# Reading a nanobody interface, one swap at a time

The target is the crAss001_48 related protein from Tenacibaculum piscium, in a sequence that may be just one domain of it. The binder is a nanobody, a single antibody domain that usually reaches its target through three loops, CDR1, CDR2 and CDR3.

Target sequence: MNELRTKLITEANELNEKIDKLATFMDTDAFYEIDPLQSMLLGIQLNSMLSYYKTLETRVELMDVR

Starting nanobody: QVQLQESGGGLVQPGGSLRLSCAASGRTSDIVRMSWFRQAPGKEREFVATAGRLPGSVFYADSVQGRFTVSRDNAKNTVYLQMNSLKPEDTAVYYCAILTYSADTGARTYWGQGTQVTVSS

A model of the two together, with the target as the first chain:
């Protein structure tokens, strides 16, 4: 259980760093200059990554339930 | 629907310290990360630091690494930014930013109104 919890936190934190970089790029002028289809797909990609992240976070929270 | 209340800015001498706070209220269960940004006059807004909910989920801009510490009180839905060894270059309006996510709403970012930090002799 502790090993699994640590693995999930590590994976979630790695994913969160990628989410931060993508969200930050999407808040720049450069983002609005790329191909419009790519910009739309990056939005979908961000939502997919957040859904995965929330799942990992919830799994950790369920292990911590008291 | 997330509301933000920032506080803690002010005037300080170089080398001094300040601690900023940002308290979130409303639908706080959707909060994924709480972040600090800053904007100096005539410059673009820049990332400063981020805190997520899980242990070790902190990230810093290179310009503040080692001087600033972000922390989060999940029970209070409050993020803090401890700013040490302040330099004139840190003078800016500091903004709290909250990223939320839910399957119903998708990703949303909420911005605070900002708090002024001035570092000068």

Residues are numbered sequentially along each chain as shown, not by an antibody scheme. Every structure and every verdict here is computed, not measured at the bench, so whether any of these designs really binds is unknown.

The site is helical and mixed in character. One stretch of the target is polar and acidic, with N13, N16, E17 and D20. Another offers the greasy L50 and the aromatic Y53, with charged K54 and E57 nearby. In the starting model, CDR1 and CDR2 mostly face the first stretch and E57, while CDR3 lies against the area around L50.

Each candidate below is compared with the incumbent, the best design so far. The starting nanobody is the first incumbent.

## Y101H/G106T

This candidate changes two CDR3 residues, and it ranks worse than the incumbent. In the incumbent, the binder's Y101 lies against N47, L50, S51 and K54 of the target, while G106 only grazes N47. With histidine and threonine in place, the model gives no trustworthy position for either. Histidine is more polar than tyrosine, which may suit the greasy L50 less well. The swaps come together, so neither can be singled out. The incumbent stays.

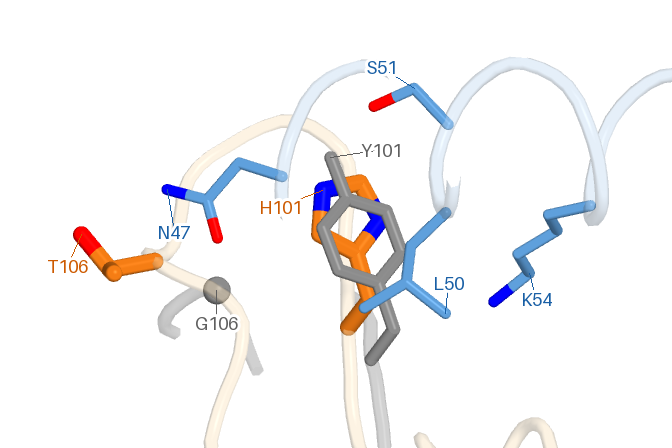
Y101H/G106T beside target residues N47, L50, S51 and K54, with the old side chains in gray, the new ones in orange and the target in blue. In every panel, a dashed line is a polar contact in that particular model; the text counts only contacts that most of the models share.

## L54D

A single swap in CDR2, L54D is predicted to impair binding. The binder's L54 rests on E57 and V60 of the target, and the aspartate that replaces it has no reliable placement. The likely problem is charge: aspartate is negative, as is E57, and it gives up leucine's greasy surface. The starting design remains the incumbent.

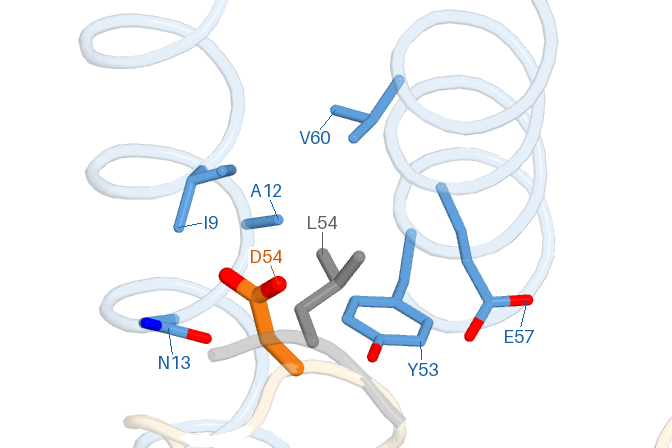
L54D laid onto the earlier design's pose, near target residues I9, A12, N13, Y53, E57 and V60.

## R33Y/L54K

Here one swap falls in CDR1 and one in CDR2, and computed binding goes down. The binder's R33 makes a salt bridge with the target's D20 and hydrogen bonds to N16, including one to its backbone. L54 still sits on E57 and V60. Neither new side chain is placed with confidence. Tyrosine cannot replace arginine's charge pairing with D20, a plausible part of the loss. Lysine could in principle suit E57, but any such benefit does not rescue the pair. Both swaps are dropped.

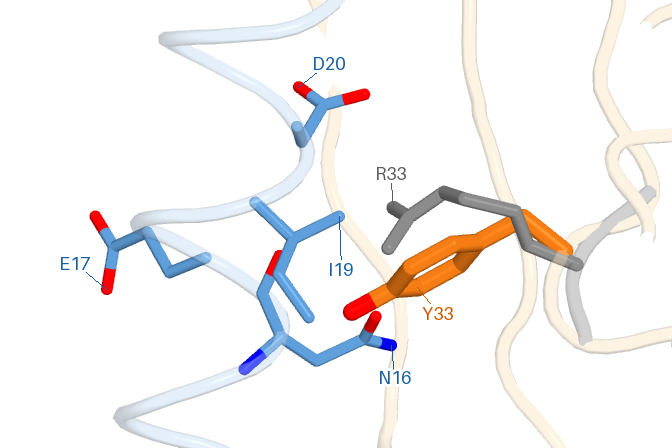
R33Y laid onto the earlier design's pose, near target residues N16, E17, I19 and D20.

## R53K

This CDR2 swap keeps the positive charge, and the candidate ranks better. The binder's R53 forms salt bridges with E57 and E61 of the target, but it also sits close to K54, another positive charge. K53 still packs against E57 and keeps the E61 salt bridge, while the one to E57 disappears. Elsewhere, R33 loses a hydrogen bond to N16. Easing the repulsion with K54 may outweigh those losses. R53K is carried forward in the new incumbent.

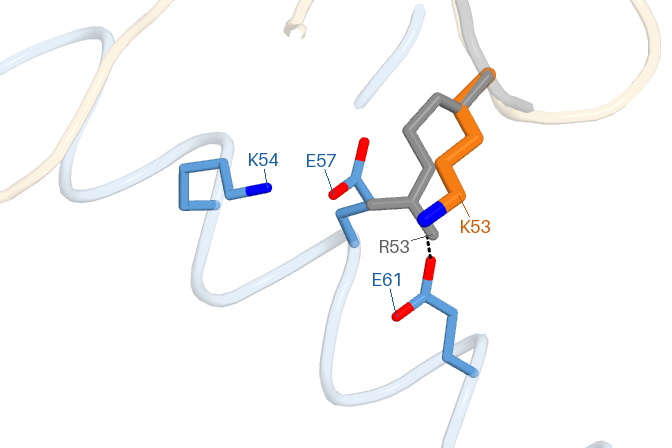
R53K near target residues K54, E57 and E61.

## L54E/G56R

Both swaps put charge into CDR2, and the candidate ranks far worse. The binder's L54 packs on the target's E57 and V60, and G56 makes only slight contact with N13. The model cannot settle either replacement. Glutamate brings a negative charge towards E57, so repulsion is a reasonable suspect, though the large arginine at 56 could also be to blame. The incumbent with K53 stands.

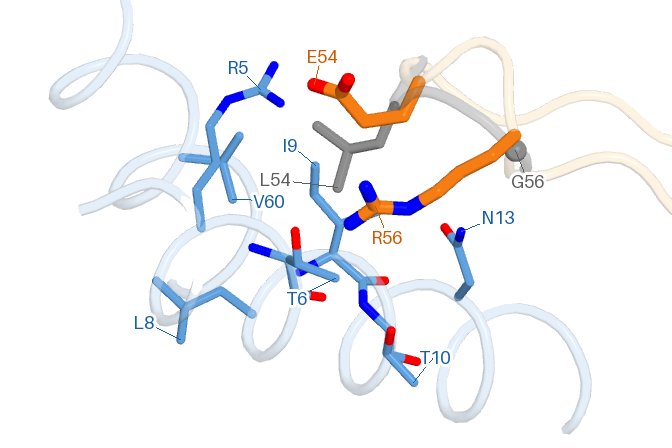
L54E/G56R laid onto the earlier design's pose, near target residues R5, T6, L8, I9, T10, N13 and V60.

## F59V/L99P

With one swap in CDR2 and one in CDR3, computed binding drops sharply. The binder's F59 covers N13 and E17 of the target, and L99 packs on L50. Neither valine nor proline gets a dependable position. Proline restricts the backbone, so it may disturb the CDR3 loop as well as remove leucine's contact. Valine is also much smaller than phenylalanine, and the pair leaves the two effects tangled. Nothing is carried forward.

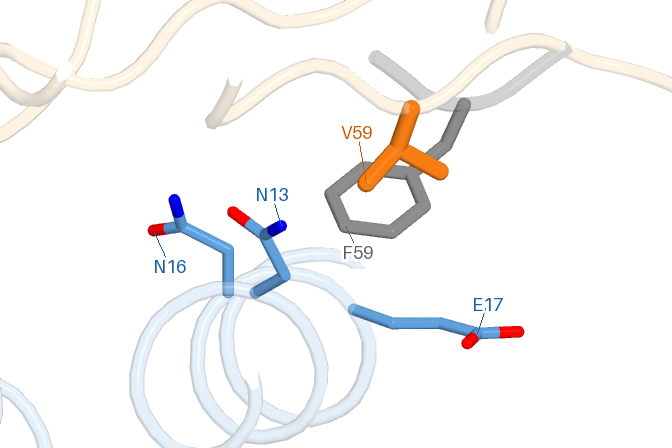
F59V near target residues N13, N16 and E17.

## P55I/A107F

This pair, in CDR2 and CDR3, is predicted to impair binding severely. The binder's P55 packs on the target's I9, and its backbone hydrogen-bonds to N13. A107 also works through its backbone, bonding to N47. Confidence in both positions vanishes after the swaps. Phenylalanine is far bulkier than alanine and may not fit where the backbone sits so close to the target. The share owed to P55I is unknown, and the incumbent is unchanged.

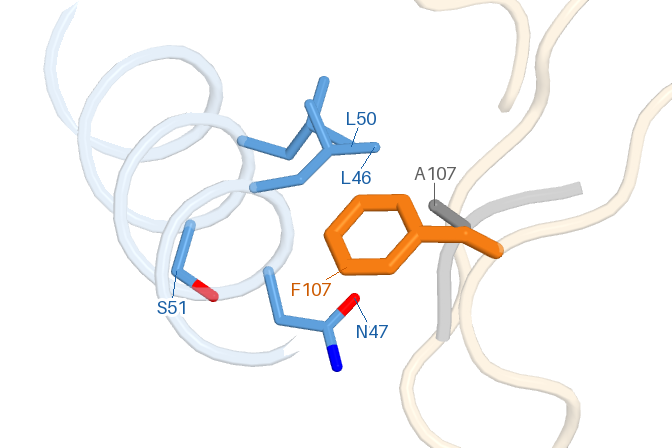
A107F near target residues L46, N47, L50 and S51.

## K53Y/P55H

Two CDR2 swaps meet here, and the candidate falls far below the incumbent. The binder's K53 packs on the target's E57 and makes a salt bridge with E61, while P55 touches I9 and bonds to N13 through its backbone. Neither replacement is modelled reliably. Tyrosine has no positive charge to offer the acidic pair, which probably hurts. P55H may add its own cost. K53 and P55 both stay.

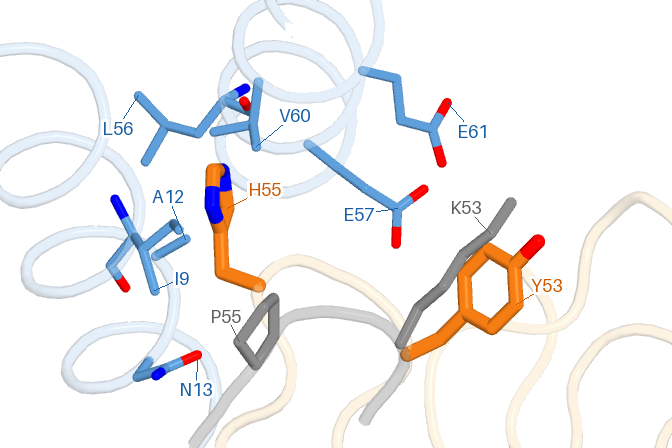
K53Y/P55H laid onto the earlier design's pose, near target residues I9, A12, N13, L56, E57, V60 and E61.

## V32L/R33N

These neighbouring CDR1 swaps are predicted to improve binding by a large margin. The binder's V32 packs on L50, Y53 and K54 of the target; L32 keeps only Y53. R33 gives up its salt bridge with D20, and N33 hydrogen-bonds to N16 instead.

The rest of the interface shifts too. F37 now packs on T24, T50 hydrogen-bonds to D20, and K53 trades its salt bridge with E61 for one with E57. L54 lets go of E57 and V60. Asparagine is smaller than arginine, which may leave room for T50 to reach D20. The credit belongs to the pair, and both swaps join the incumbent.

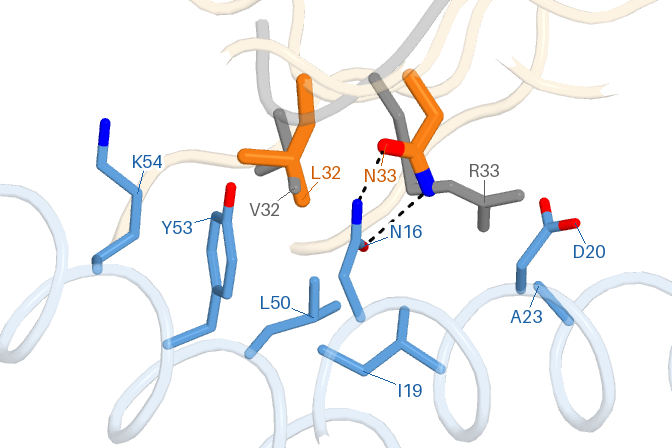
V32L/R33N near target residues N16, I19, D20, A23, L50, Y53 and K54.

## L32Q/N33S

The same two CDR1 positions change again, and this time the candidate ranks worse. The binder's L32 packs on Y53 of the target, and N33 bonds to N16. Q32 gains a hydrogen bond to N16 and touches L50 and Y53, while S33 bonds to D20. Further away, S57 swaps its bond to N16 for packing on N13, A107 gains packing on L46, T50 no longer packs on D20, and F59 leaves N16. The contacts do not clearly explain the drop, though a polar glutamine may be a poorer match for greasy neighbours. L32 and N33 are kept.

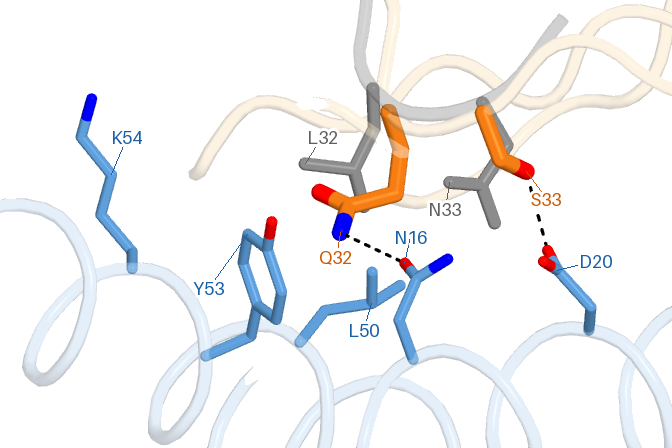
L32Q/N33S near target residues N16, D20, L50, Y53 and K54.

## F59I/Y101V

Two aromatics, one in CDR2 and one in CDR3, become smaller aliphatic residues, and computed binding goes up. The binder's F59 packs on N16, E17 and D20 of the target; I59 keeps E17 and D20. Y101 packs on L50 and K54; V101 keeps L50. N33 also gains a hydrogen bond to D20, while L54 loses its packing on Y53. It seems that compact greasy side chains can hold the main contacts here without an aromatic ring. The swaps are not tested apart, and both enter the new incumbent.

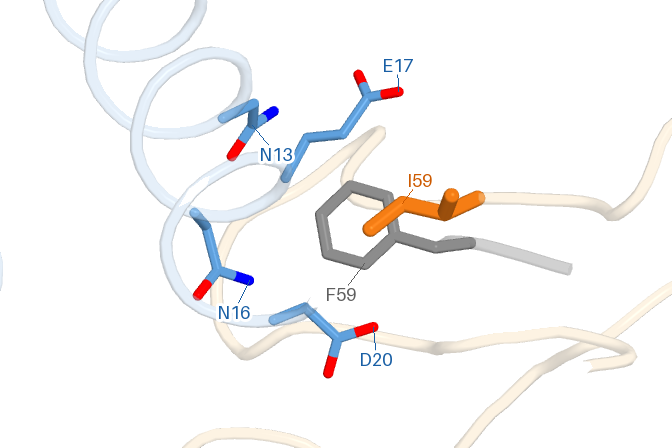
F59I near target residues N13, N16, E17 and D20.

## L54I/P55V

Both of these CDR2 swaps keep the side chains greasy, yet the candidate ranks far worse. In the incumbent, the binder's L54 only brushes I9, A12, N13 and Y53 of the target, while the backbone of P55 bonds to N13. Isoleucine and valine both lack a confident placement. Such light contacts at 54 do not account for so large a drop. Losing proline's rigidity may loosen the loop, but that is a guess. The incumbent holds.

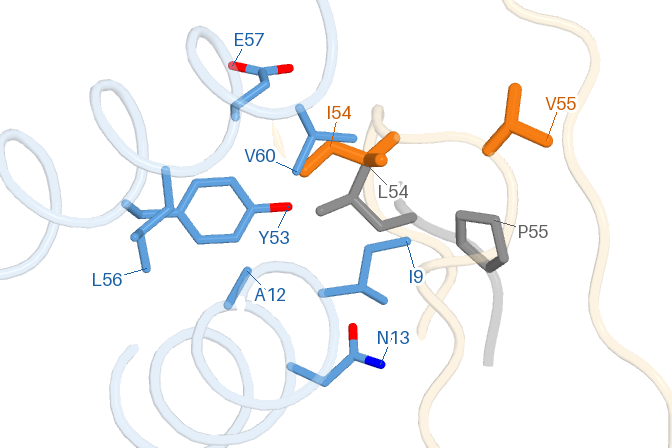
L54I/P55V near target residues I9, A12, N13, Y53, L56, E57 and V60.

## N33H/L99Y

One swap is in CDR1 and the other in CDR3, and binding is predicted to suffer badly. The binder's N33 hydrogen-bonds to N16 and D20 of the target, and L99 packs on A23. The model commits to no position for histidine or tyrosine. Both newcomers are larger than what they replace, so crowding is a fair suspicion, with no way to divide it between them. N33 and L99 remain.

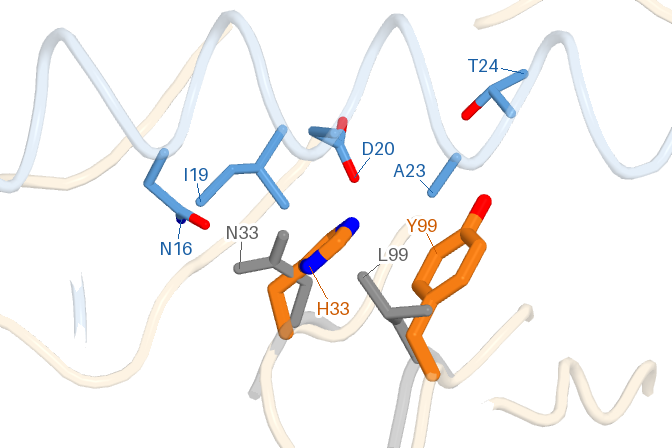
N33H/L99Y laid onto the earlier design's pose, near target residues N16, I19, D20, A23 and T24.

## S57N/L99Y

L99Y returns, now beside a CDR2 swap, and the candidate again ranks far worse than the incumbent. The binder's S57 packs on the target's N13, and L99 on A23. Neither new residue is placed dependably. Tyrosine's bulk against A23 is the simplest suspect, since L99Y has now done poorly with two different partners. Still, it has not been tried alone, and S57N may contribute. No swap is adopted.

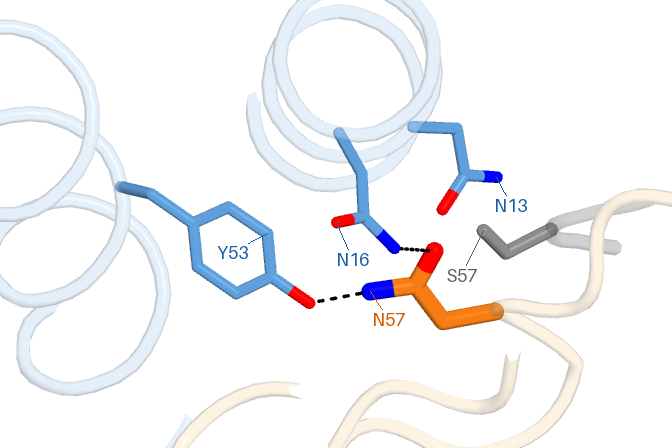
S57N near target residues N13, N16 and Y53.

## N33R/K53R

This candidate restores the starting design's arginines in CDR1 and CDR2, and computed binding falls steeply. The binder's N33 bonds to N16 and D20 of the target, and K53 forms a salt bridge with E57. With arginine at both positions, neither side chain has a trusted pose. K53R preserves the charge, so the much larger side chain at 33 looks the likelier source of trouble, though the pair alone cannot show it. The incumbent keeps N33 and K53.

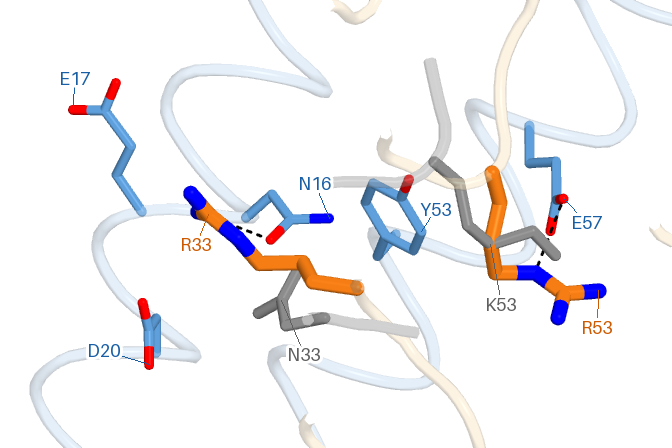
N33R/K53R near target residues N16, E17, D20, Y53 and E57.

## K53R

On its own, this CDR2 swap leaves the ranking about level. The binder's K53 makes a salt bridge with the target's E57, and R53 makes it too, but again sits close to the positive K54. A preserved charge pairing fits the near-tie. The result also suggests that K53R by itself does not explain the steep fall seen with N33R/K53R. With no clear gain, K53 stays in the incumbent.

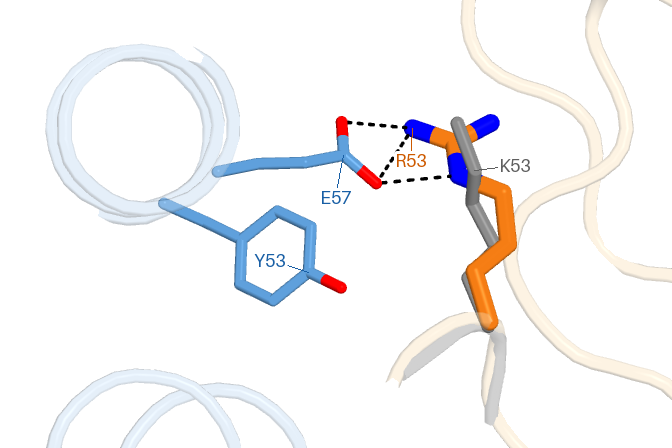
K53R near target residues Y53 and E57.

## N33D/A103G

The swaps here fall in CDR1 and CDR3, and the candidate ranks far worse. The binder's D33 still bonds to N16 of the target, but N33's bond to D20 gives way to two negative charges close together. That repulsion is the most natural explanation. A103 has no steady contact, and G103 merely grazes N47.

Other changes follow: F37 loses T24, and T50 loses both its bond to D20 and its packing there. New packing by L32 on N16 and I19, and by V101 on L46, does not make up for it. The incumbent is unchanged.

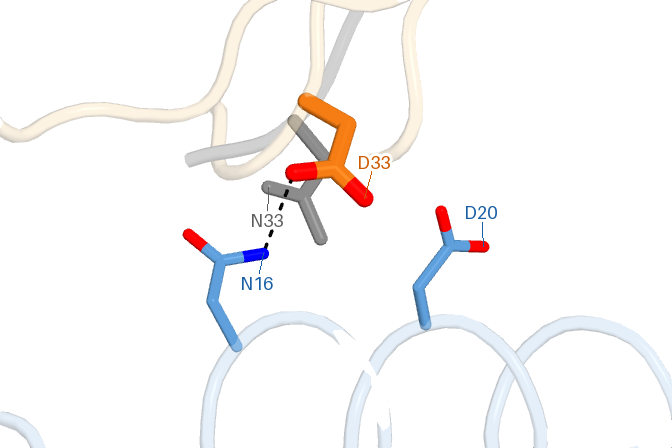
N33D near target residues N16 and D20.

## The overall best

The best design is the F59I/Y101V candidate, which also carries R53K and V32L/R33N. It is predicted to bind far better than the starting nanobody, and its interface is modelled with confidence.

Final nanobody: QVQLQESGGGLVQPGGSLRLSCAASGRTSDILNMSWFRQAPGKEREFVATAGKLPGSVIYADSVQGRFTVSRDNAKNTVYLQMNSLKPEDTAVYYCAILTVSADTGARTYWGQGTQVTVSS

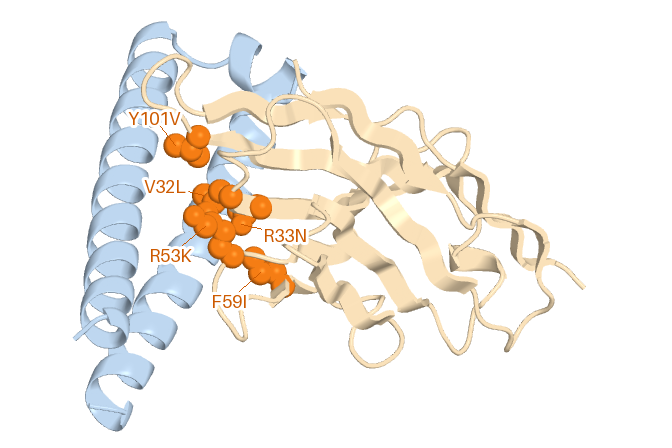
The whole final complex, with the target in pale blue, the binder in pale orange and the side chains that differ from the start as orange spheres.

## What this target wants from a binder

The predictions favor a small, neutral, polar residue at binder position 33, facing N16 and D20 of the target. Asparagine does this best here. Aspartate risks repulsion with D20, and tyrosine, histidine, serine and a return to arginine all fared worse, though always alongside another swap.

Position 53 wants a positive charge for E57. Lysine and arginine come out about equal in the later design, while tyrosine did badly in a pair. At 32, leucine suits Y53, and polar glutamine was part of a weaker candidate.

At 59 and 101, compact greasy residues, isoleucine and valine, did well together over E17, D20 and L50. Valine at 59 and histidine at 101 appeared only in losing pairs, so the limits there are loosely drawn.

Several positions are best left alone. Leucine at 54 outranked every alternative, and aspartate failed there by itself. Proline at 55, whose backbone bonds to N13, was never replaced without a large predicted loss, though always in company. Leucine at 99 sits on small A23, where tyrosine and proline did poorly in pairs.

T50 on D20, F37 on T24 and W111 on D27 complete the modelled interface. They were never varied, so keeping them is sensible but untested. Above all, the predictions advise against adding negative charge near D20 or E57, and against bulk where the binder already fits closely.